Interviewer: What chemical problem does this site pose?

Designer: The target, UPF0102 protein J6I62_03425 from Bacillota, presents an exposed strand beside a helix. A binder must satisfy backbone hydrogen-bonding groups and cover hydrophobic side chains while accommodating the charges around them.

Interviewer: The target sequence is MAKKKLGRDGESVAASFLKEKGYIILERNFAYRRGEIDIIAKLGKTLHFVEVKTRKSTLYGTPAMTVTTLKQQKIFNTAAYYLQKNGILNSPCSFDVIELFKFPDGRFAVNHIENAFEG

The starting nanobody is QVQLVESGGGSVQAGGSLRLSCAASGRTFSRADMAWFRQAPGKERENVAVIVSSNGRTYYAESVKGRFTISRDNAKNTVYLQMNSLKPEDTAVYYCAAMLIVGDTPDITILQIYWGQGTQVTVSS

Here is the predicted structure of the unmutated complex.
């Protein structure tokens, strides 16, 4: 019997960061066909489609992966589906990356890159 | 907001030394963990060194351990990176970073990173 660990994954840290900054979390792990968006959030009138990347500090490990062109295309398609499904017209959209640096003392440092890529 | 200005970059021959400085504006410096990151062309930005505000502990990337030293001067709101025994692979843009608490629960502490504009370090063979 497999048990799912709740709570302290990188996506949950990113969601907590966004909430502390005044964002409203609309969706997590929103999927369409072969694409997924880690977090969909809103600040003011703008919808933020957020990819979360957890990086180990170079002090202890390998550099984090980038968001490839192929991954960006999947995110665009998934975001378009979300907008259509919810009847959202003419809202400003931002495609963000949140990089998380996990330090040995258990703290997370967050780099939020708004508008990290465009379609 | 936090404003960070790096200085001290330049070109040196392999084996040489440089000292980077990062002047922080505002009253948040004493509460911030300070760090240096670097980014070589075509590579991801990587953490090089950290100095923790609460206890002064320092941490270093394995590739620079024994060669680089991070320090801070709270009176001057300045953090330093002393870089000795420089190698061509140390060539990169070096960024000062300030990390401030945004969320602090019994289970987890979340920091927001603020970046300087960077300073170029070039090490010739």
């Amino acid at each position: 019997m497999a048990k799912k660990k709740l709570g302290r994954d990188g996506e949950s840290v990113a969601a907590s960061f966004l909430k502390e900054k005044g964002y409203i979390i609309l969706e997590r792990n929103f999927a369409y066909r072969r694409g997924e968006i880690d977090i969909i959030a809103k600040l003011g009138k703008t919808l933020h489609f957020v990819e979360v990347k957890t990086r180990k500090s170079t002090l202890y490990g390998t550099p984090a992966m980038t968001v490839t062109t192929l991954k960006q295309q999947k995110i665009f398609n998934t975001a378009a589906y979300y907008l259509q499904k919810n009847g959202i017209l003419n809202s400003p959209c931002s495609f963000d990356v949140i990089e998380l640096f996990k330090f040995p003392d258990g703290r997370f440092a967050v780099n939020h890159i708004e508008n990290a890529f465009e379609g | 907001q936090v404003q960070l200005v790096e200085s001290g970059g330049g070109s040196v021959q392999a084996g040489g030394s440089l000292r980077l400085s990062c002047a922080a504006s505002g009253r948040t410096f004493s509460r911030a963990d300070m760090a240096w990151f670097r980014q070589a062309p075509g590579k991801e930005r990587e953490n090089v060194a950290v100095i923790v505000s609460s206890n002064g502990r320092t941490y270093y990337a394995e590739s620079v351990k024994g060669r680089f030293t991070i320090s801070r001067d709270n009176a001057k709101n300045t953090v330093y990176l002393q870089m000795n025994s420089l190698k061509p692979e140390d060539t990169a843009v070096y960024y000062c970073a300030a990390m401030l608490i945004v969320g602090d629960t019994p289970d987890i502490t979340i920091l927001q990173i603020y970046w300087g504009q960077g300073t170029q370090v070039t090490v010739s063979s």

How should we read the results?

Designer: All structures and binding outcomes here are computational estimates, and none has been measured. Numbering is sequential along each chain, without an antibody scheme. Initially, the binder's CDR3 pairs with the target's strand at Phe108 and Val110 and rests against the helix.

Interviewer: The first candidate makes the replacements G103L and D107E in CDR3. What happens?

Designer: It ranks better and becomes the current lead. Binder Gly103 only grazes target Glu20, whereas leucine packs against it, as binder Val102 now does. Binder position 107 has no stable contact either way. Covering more helix may help, but neither replacement is isolated.

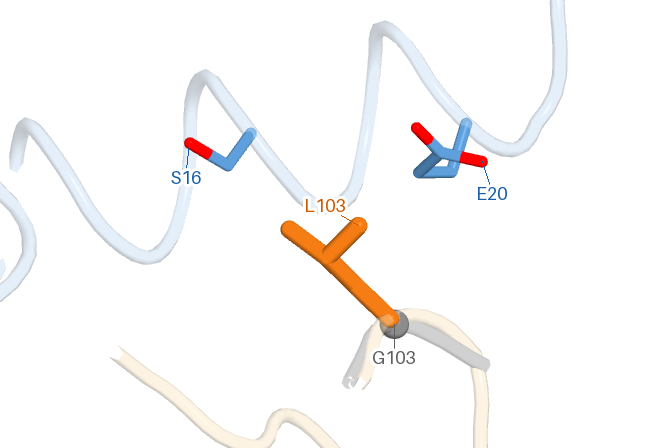
G103L is shown near target Ser16 and Glu20, with the old side chain gray, the new one orange and target residues blue. The close-ups each come from a single predicted structure, whose polar contacts are dashed; the text follows the consensus of the predictions, so the two can differ.

Interviewer: What about L111I, also in CDR3?

Designer: That gives a large predicted loss. The backbone hydrogen bonds to target Phe108 and Val110 survive, but the side chain trades packing on target Ala109 for Arg107. Binder Phe37 and Val50 also lose target Phe101 and Phe103, respectively. Branching near the backbone may fit poorly here.

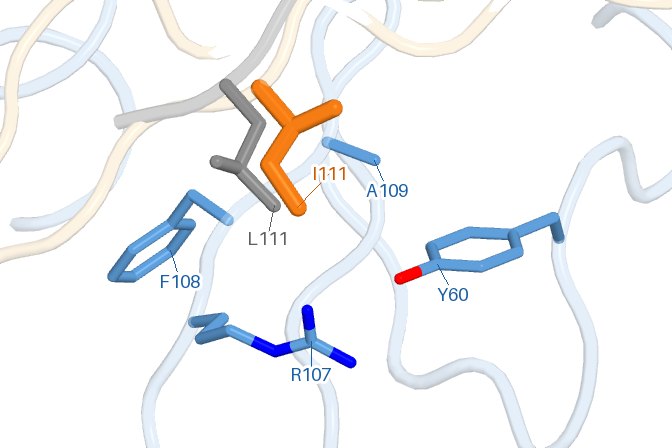
L111I is shown with target Tyr60, Arg107, Phe108 and Ala109.

Interviewer: And D33N in CDR1?

Designer: It is predicted to diminish binding sharply. Binder Asp33 forms a salt bridge with target Arg107, which asparagine scarcely reaches. Since the side chains are similar in size, the missing negative charge is the likely cause.

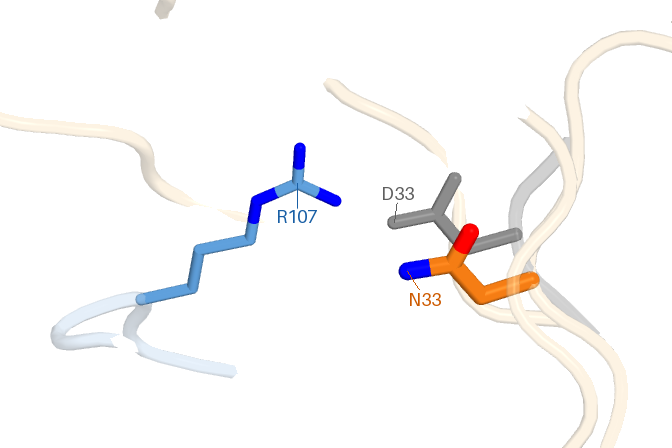
D33N is shown beside target Arg107.

Interviewer: How does Y59T in CDR2 fare with L111F?

Designer: The pair ranks worse. Threonine gives up the tyrosine's packing on target Pro104. Phenylalanine keeps the backbone bonds and Ala109 contact and adds target Arg107, but the pose shifts, and binder Ile113 loses packing on target Phe101 and Val110. The ring may be too bulky, though either replacement could be responsible.

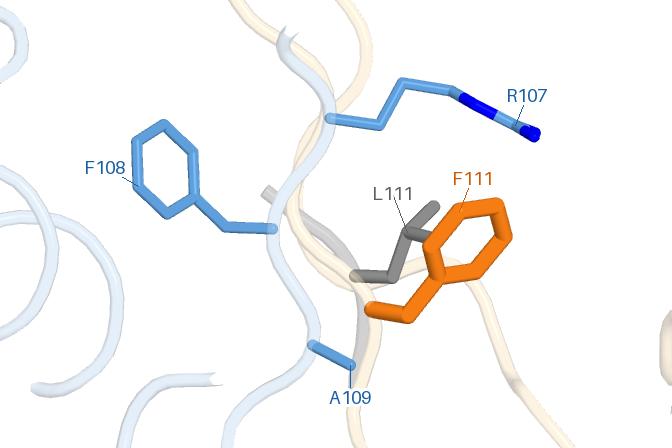
L111F is shown with target Arg107, Phe108 and Ala109.

Interviewer: Suppose the replacement is L111M.

Designer: Predicted binding is essentially unchanged, so the lead keeps leucine. Methionine preserves the backbone bonds and packing on target Ala109 while also reaching Phe103 and Arg107. Its flexible, nonpolar chain seems to fit, but the extra contacts bring no clear advantage.

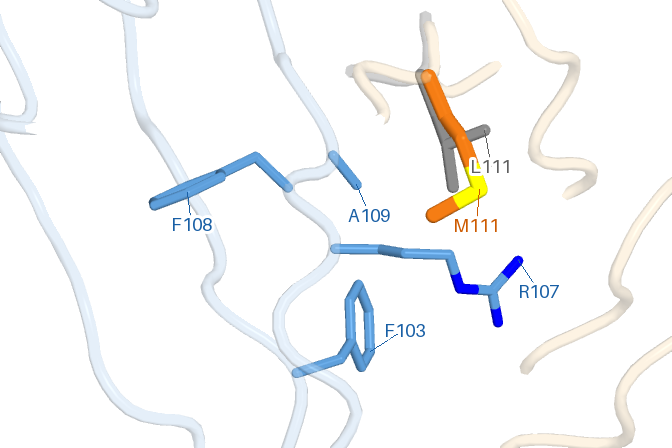
L111M is shown among target Phe103, Arg107, Phe108 and Ala109.

Interviewer: What do I110S and Q112I do in CDR3?

Designer: Together they are expected to reduce affinity greatly. In the lead, Ile110 packs on target Val13 and Phe17, while Gln112 packs on Phe17 and hydrogen-bonds to target Lys21. This candidate has no reliable pose, so its contacts cannot be read. Losing hydrophobic cover, the hydrogen bond or both could explain it.

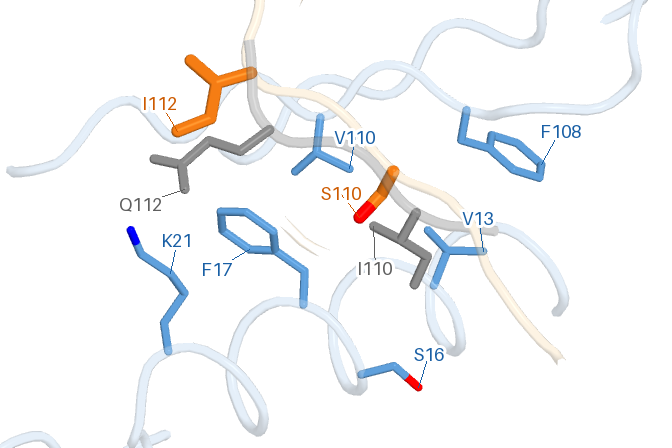
I110S and Q112I are shown with target Val13, Ser16, Phe17 and Lys21.

Interviewer: And E107L with T109A, in the same loop?

Designer: The result is a predicted loss. Leucine merely brushes target Arg8, where glutamate has no lasting contact. Alanine retains threonine's packing on target Arg107 and backbone bond to Phe108. The contacts don't explain the decline.

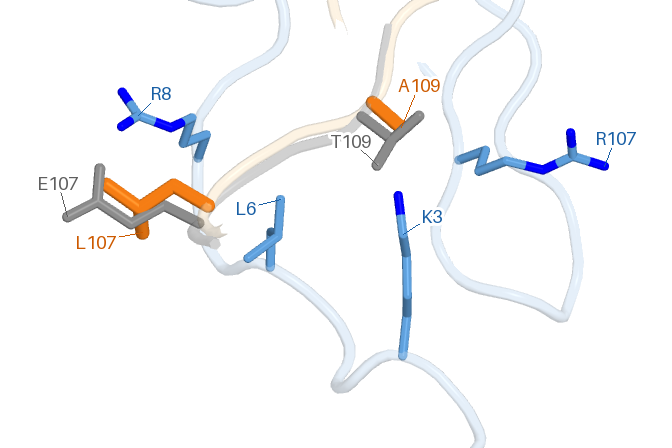
T109A and E107L are shown with target Lys3, Leu6, Arg8 and Arg107.

Interviewer: What does I110V do alone?

Designer: It ranks worse. Valine still packs on target Val13 but no longer reaches Phe17. Binder Leu103 also loses target Glu20, and binder Ile108 loses Val13. Isoleucine's extra carbon apparently helps seat the loop against the helix.

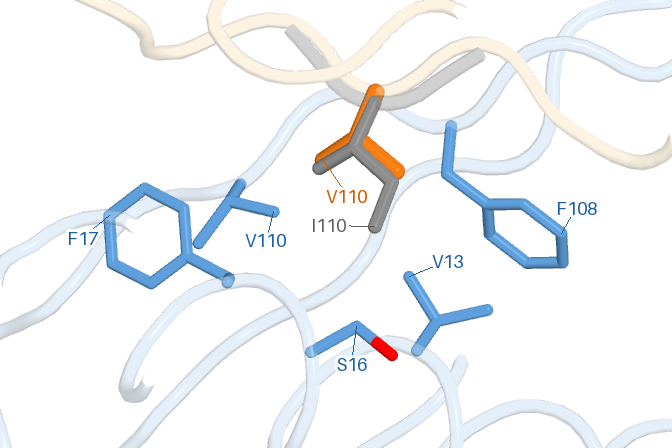
I110V is shown near target Val13, Ser16 and Phe17.

Interviewer: What about S53R in CDR2?

Designer: It is predicted to boost binding, and Arg53 joins the current lead. Neither serine nor arginine makes a persistent contact with the target, so the contacts leave this gain unexplained.

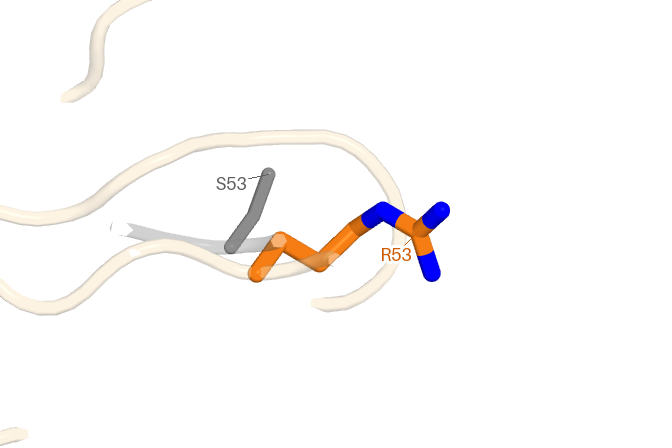
S53R is shown with no target residue close enough to draw.

Interviewer: How do Y59I and Q112E fare together?

Designer: They are expected to enhance affinity, and both are carried forward. Isoleucine gives up packing on target Pro104 and just skims Asp105. Glutamate keeps the packing on target Phe17 and turns the hydrogen bond with Lys21 into a salt bridge. Binder Arg45 also gains a backbone hydrogen bond to target Arg55. Charge pairing is a plausible contributor, but the credit cannot be divided.

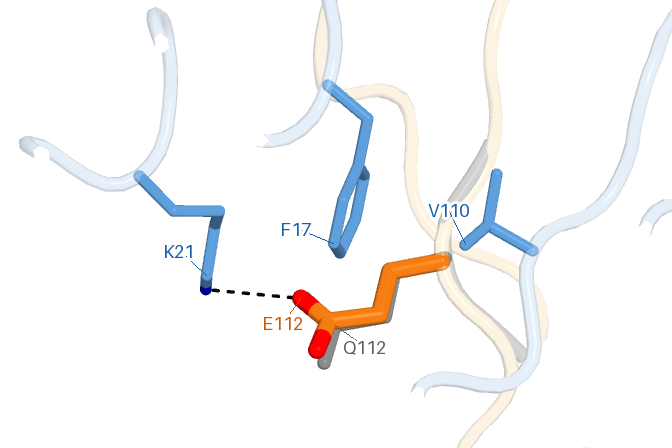
Q112E is shown with target Phe17, Lys21 and Val110.

Interviewer: What if L111M accompanies E112Q?

Designer: That candidate ranks about level, and the lead stands. Methionine again adds target Phe103 and Arg107. The salt bridge to target Lys21 reverts to a hydrogen bond, and binder Arg45 loses its bond to Arg55. The salt bridge therefore seems dispensable, at least alongside methionine.

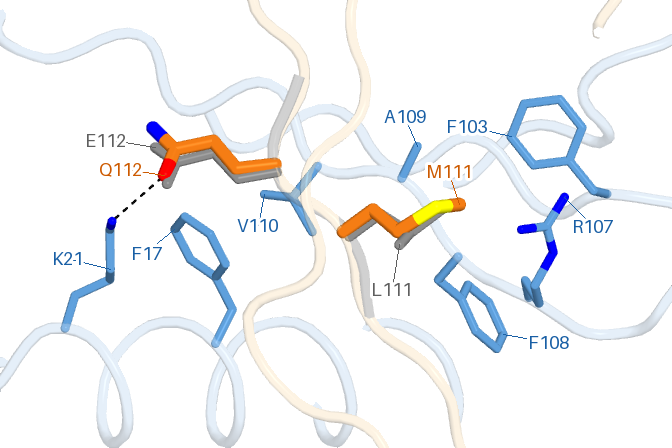
L111M and E112Q are shown with target Phe17, Lys21, Phe103, Arg107 and Ala109.

Interviewer: And I59Y with L111M?

Designer: There is no clear predicted change, so neither is kept. Tyrosine packs on target Pro104 and Asp105, replacing isoleucine's glancing contact, and methionine extends to Phe103 and Arg107 as before. With methionine present in both reversions, neither settles which replacement produced the earlier gain.

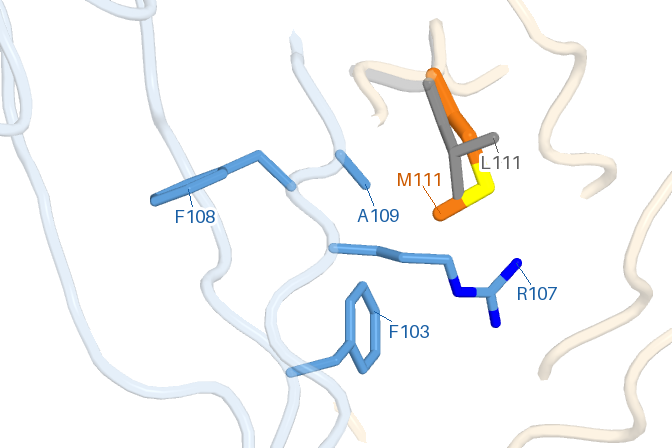
L111M is shown beside target Phe103, Arg107, Phe108 and Ala109.

Interviewer: What comes of I108D and I110L in CDR3?

Designer: They bring a steep predicted loss. Aspartate exchanges packing on target Val13 and Phe108 for a salt bridge with Arg8. Leucine keeps target Val13 and Phe17 and adds Ser16. However, binder Thr109 loses its backbone bond to Phe108, and binder Glu44 and Arg45 lose contacts with target Arg55. The new salt bridge may not repay the lost packing and strand pairing, though leucine could share the blame.

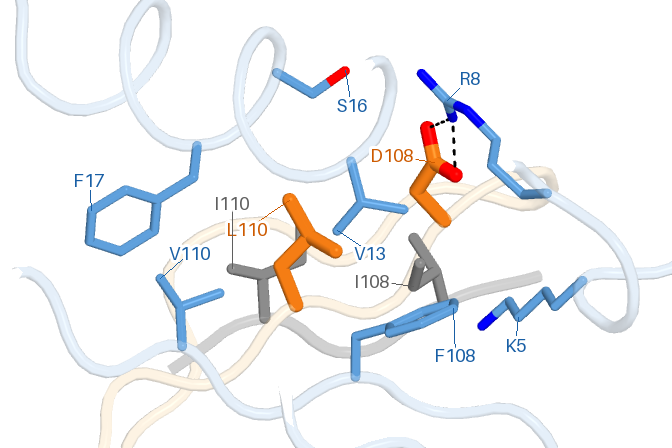
I110L and I108D are shown with target Arg8, Val13, Ser16, Phe17 and Phe108.

Interviewer: How about L111K?

Designer: It ranks far worse. The backbone bonds remain, but lysine loses packing on target Ala109 and brings a positive charge close to target Arg107. Repulsion and lost hydrophobic contact probably both contribute.

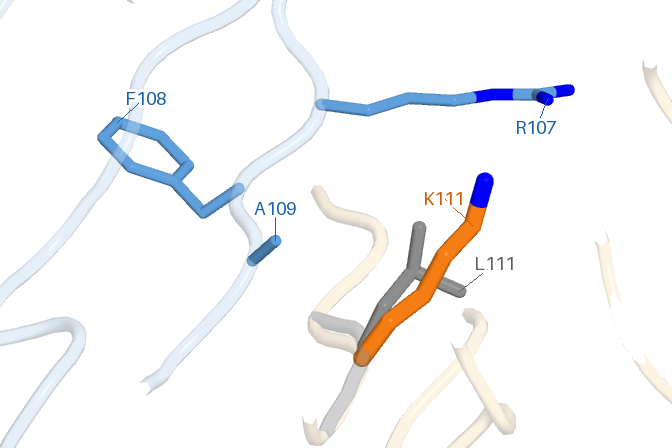
L111K is shown near target Arg107, Phe108 and Ala109.

Interviewer: And I110K with L111N?

Designer: This pair is predicted to diminish binding severely, and no dependable pose emerges. In the lead, these positions cover target Val13, Phe17 and Ala109. Charged or polar groups presumably suit those nonpolar surfaces poorly, though their separate effects are unknown.

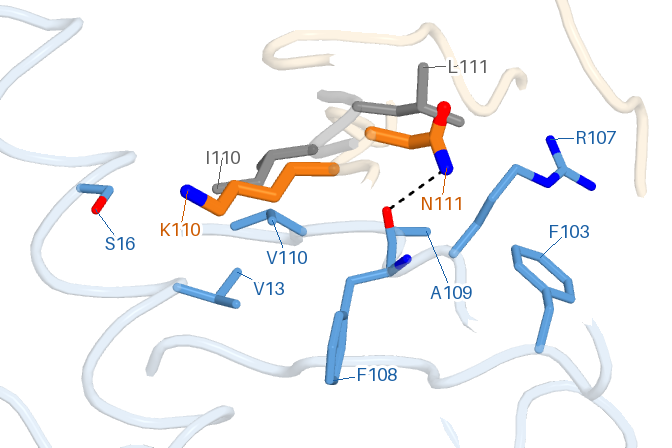
L111N and I110K are shown with target Val13, Ser16, Phe103, Arg107 and Ala109.

Interviewer: Which design is best overall?

Designer: The one carrying S53R, Y59I, G103L, D107E and Q112E. It ranks far better than the start, with a confidently predicted interface.

Its sequence is QVQLVESGGGSVQAGGSLRLSCAASGRTFSRADMAWFRQAPGKERENVAVIVRSNGRTIYAESVKGRFTISRDNAKNTVYLQMNSLKPEDTAVYYCAAMLIVLDTPEITILEIYWGQGTQVTVSS

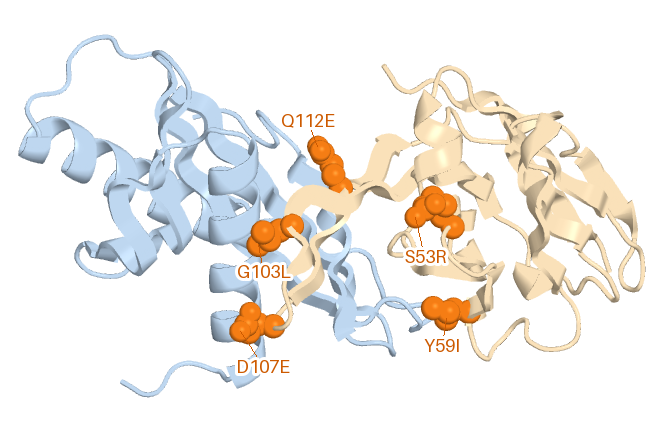
The final complex shows the target in pale blue, the binder in pale orange and side chains differing from the start as orange spheres.

Interviewer: What does this target want from a binder?

Designer: The predictions favor a CDR3 whose residues 109, 111 and 113 pair through the backbone with target Phe108 and Val110. They favor isoleucine at binder 110, spanning Val13 and Phe17, leucine or methionine at 111, covering Ala109, and aspartate at 33, facing Arg107.

Less certainly, they support hydrophobic side chains at binder 103 and 108, and glutamate or glutamine at 112 beside target Lys21. Framework contacts with target Arg55, Phe101 and the loop around Tyr60 complete the modelled interface, though no replacement probes them directly.

The predictions argue against shortening binder Ile110, neutralizing Asp33, or placing isoleucine or a positive charge at 111. Added contacts alone do not guarantee better predicted binding.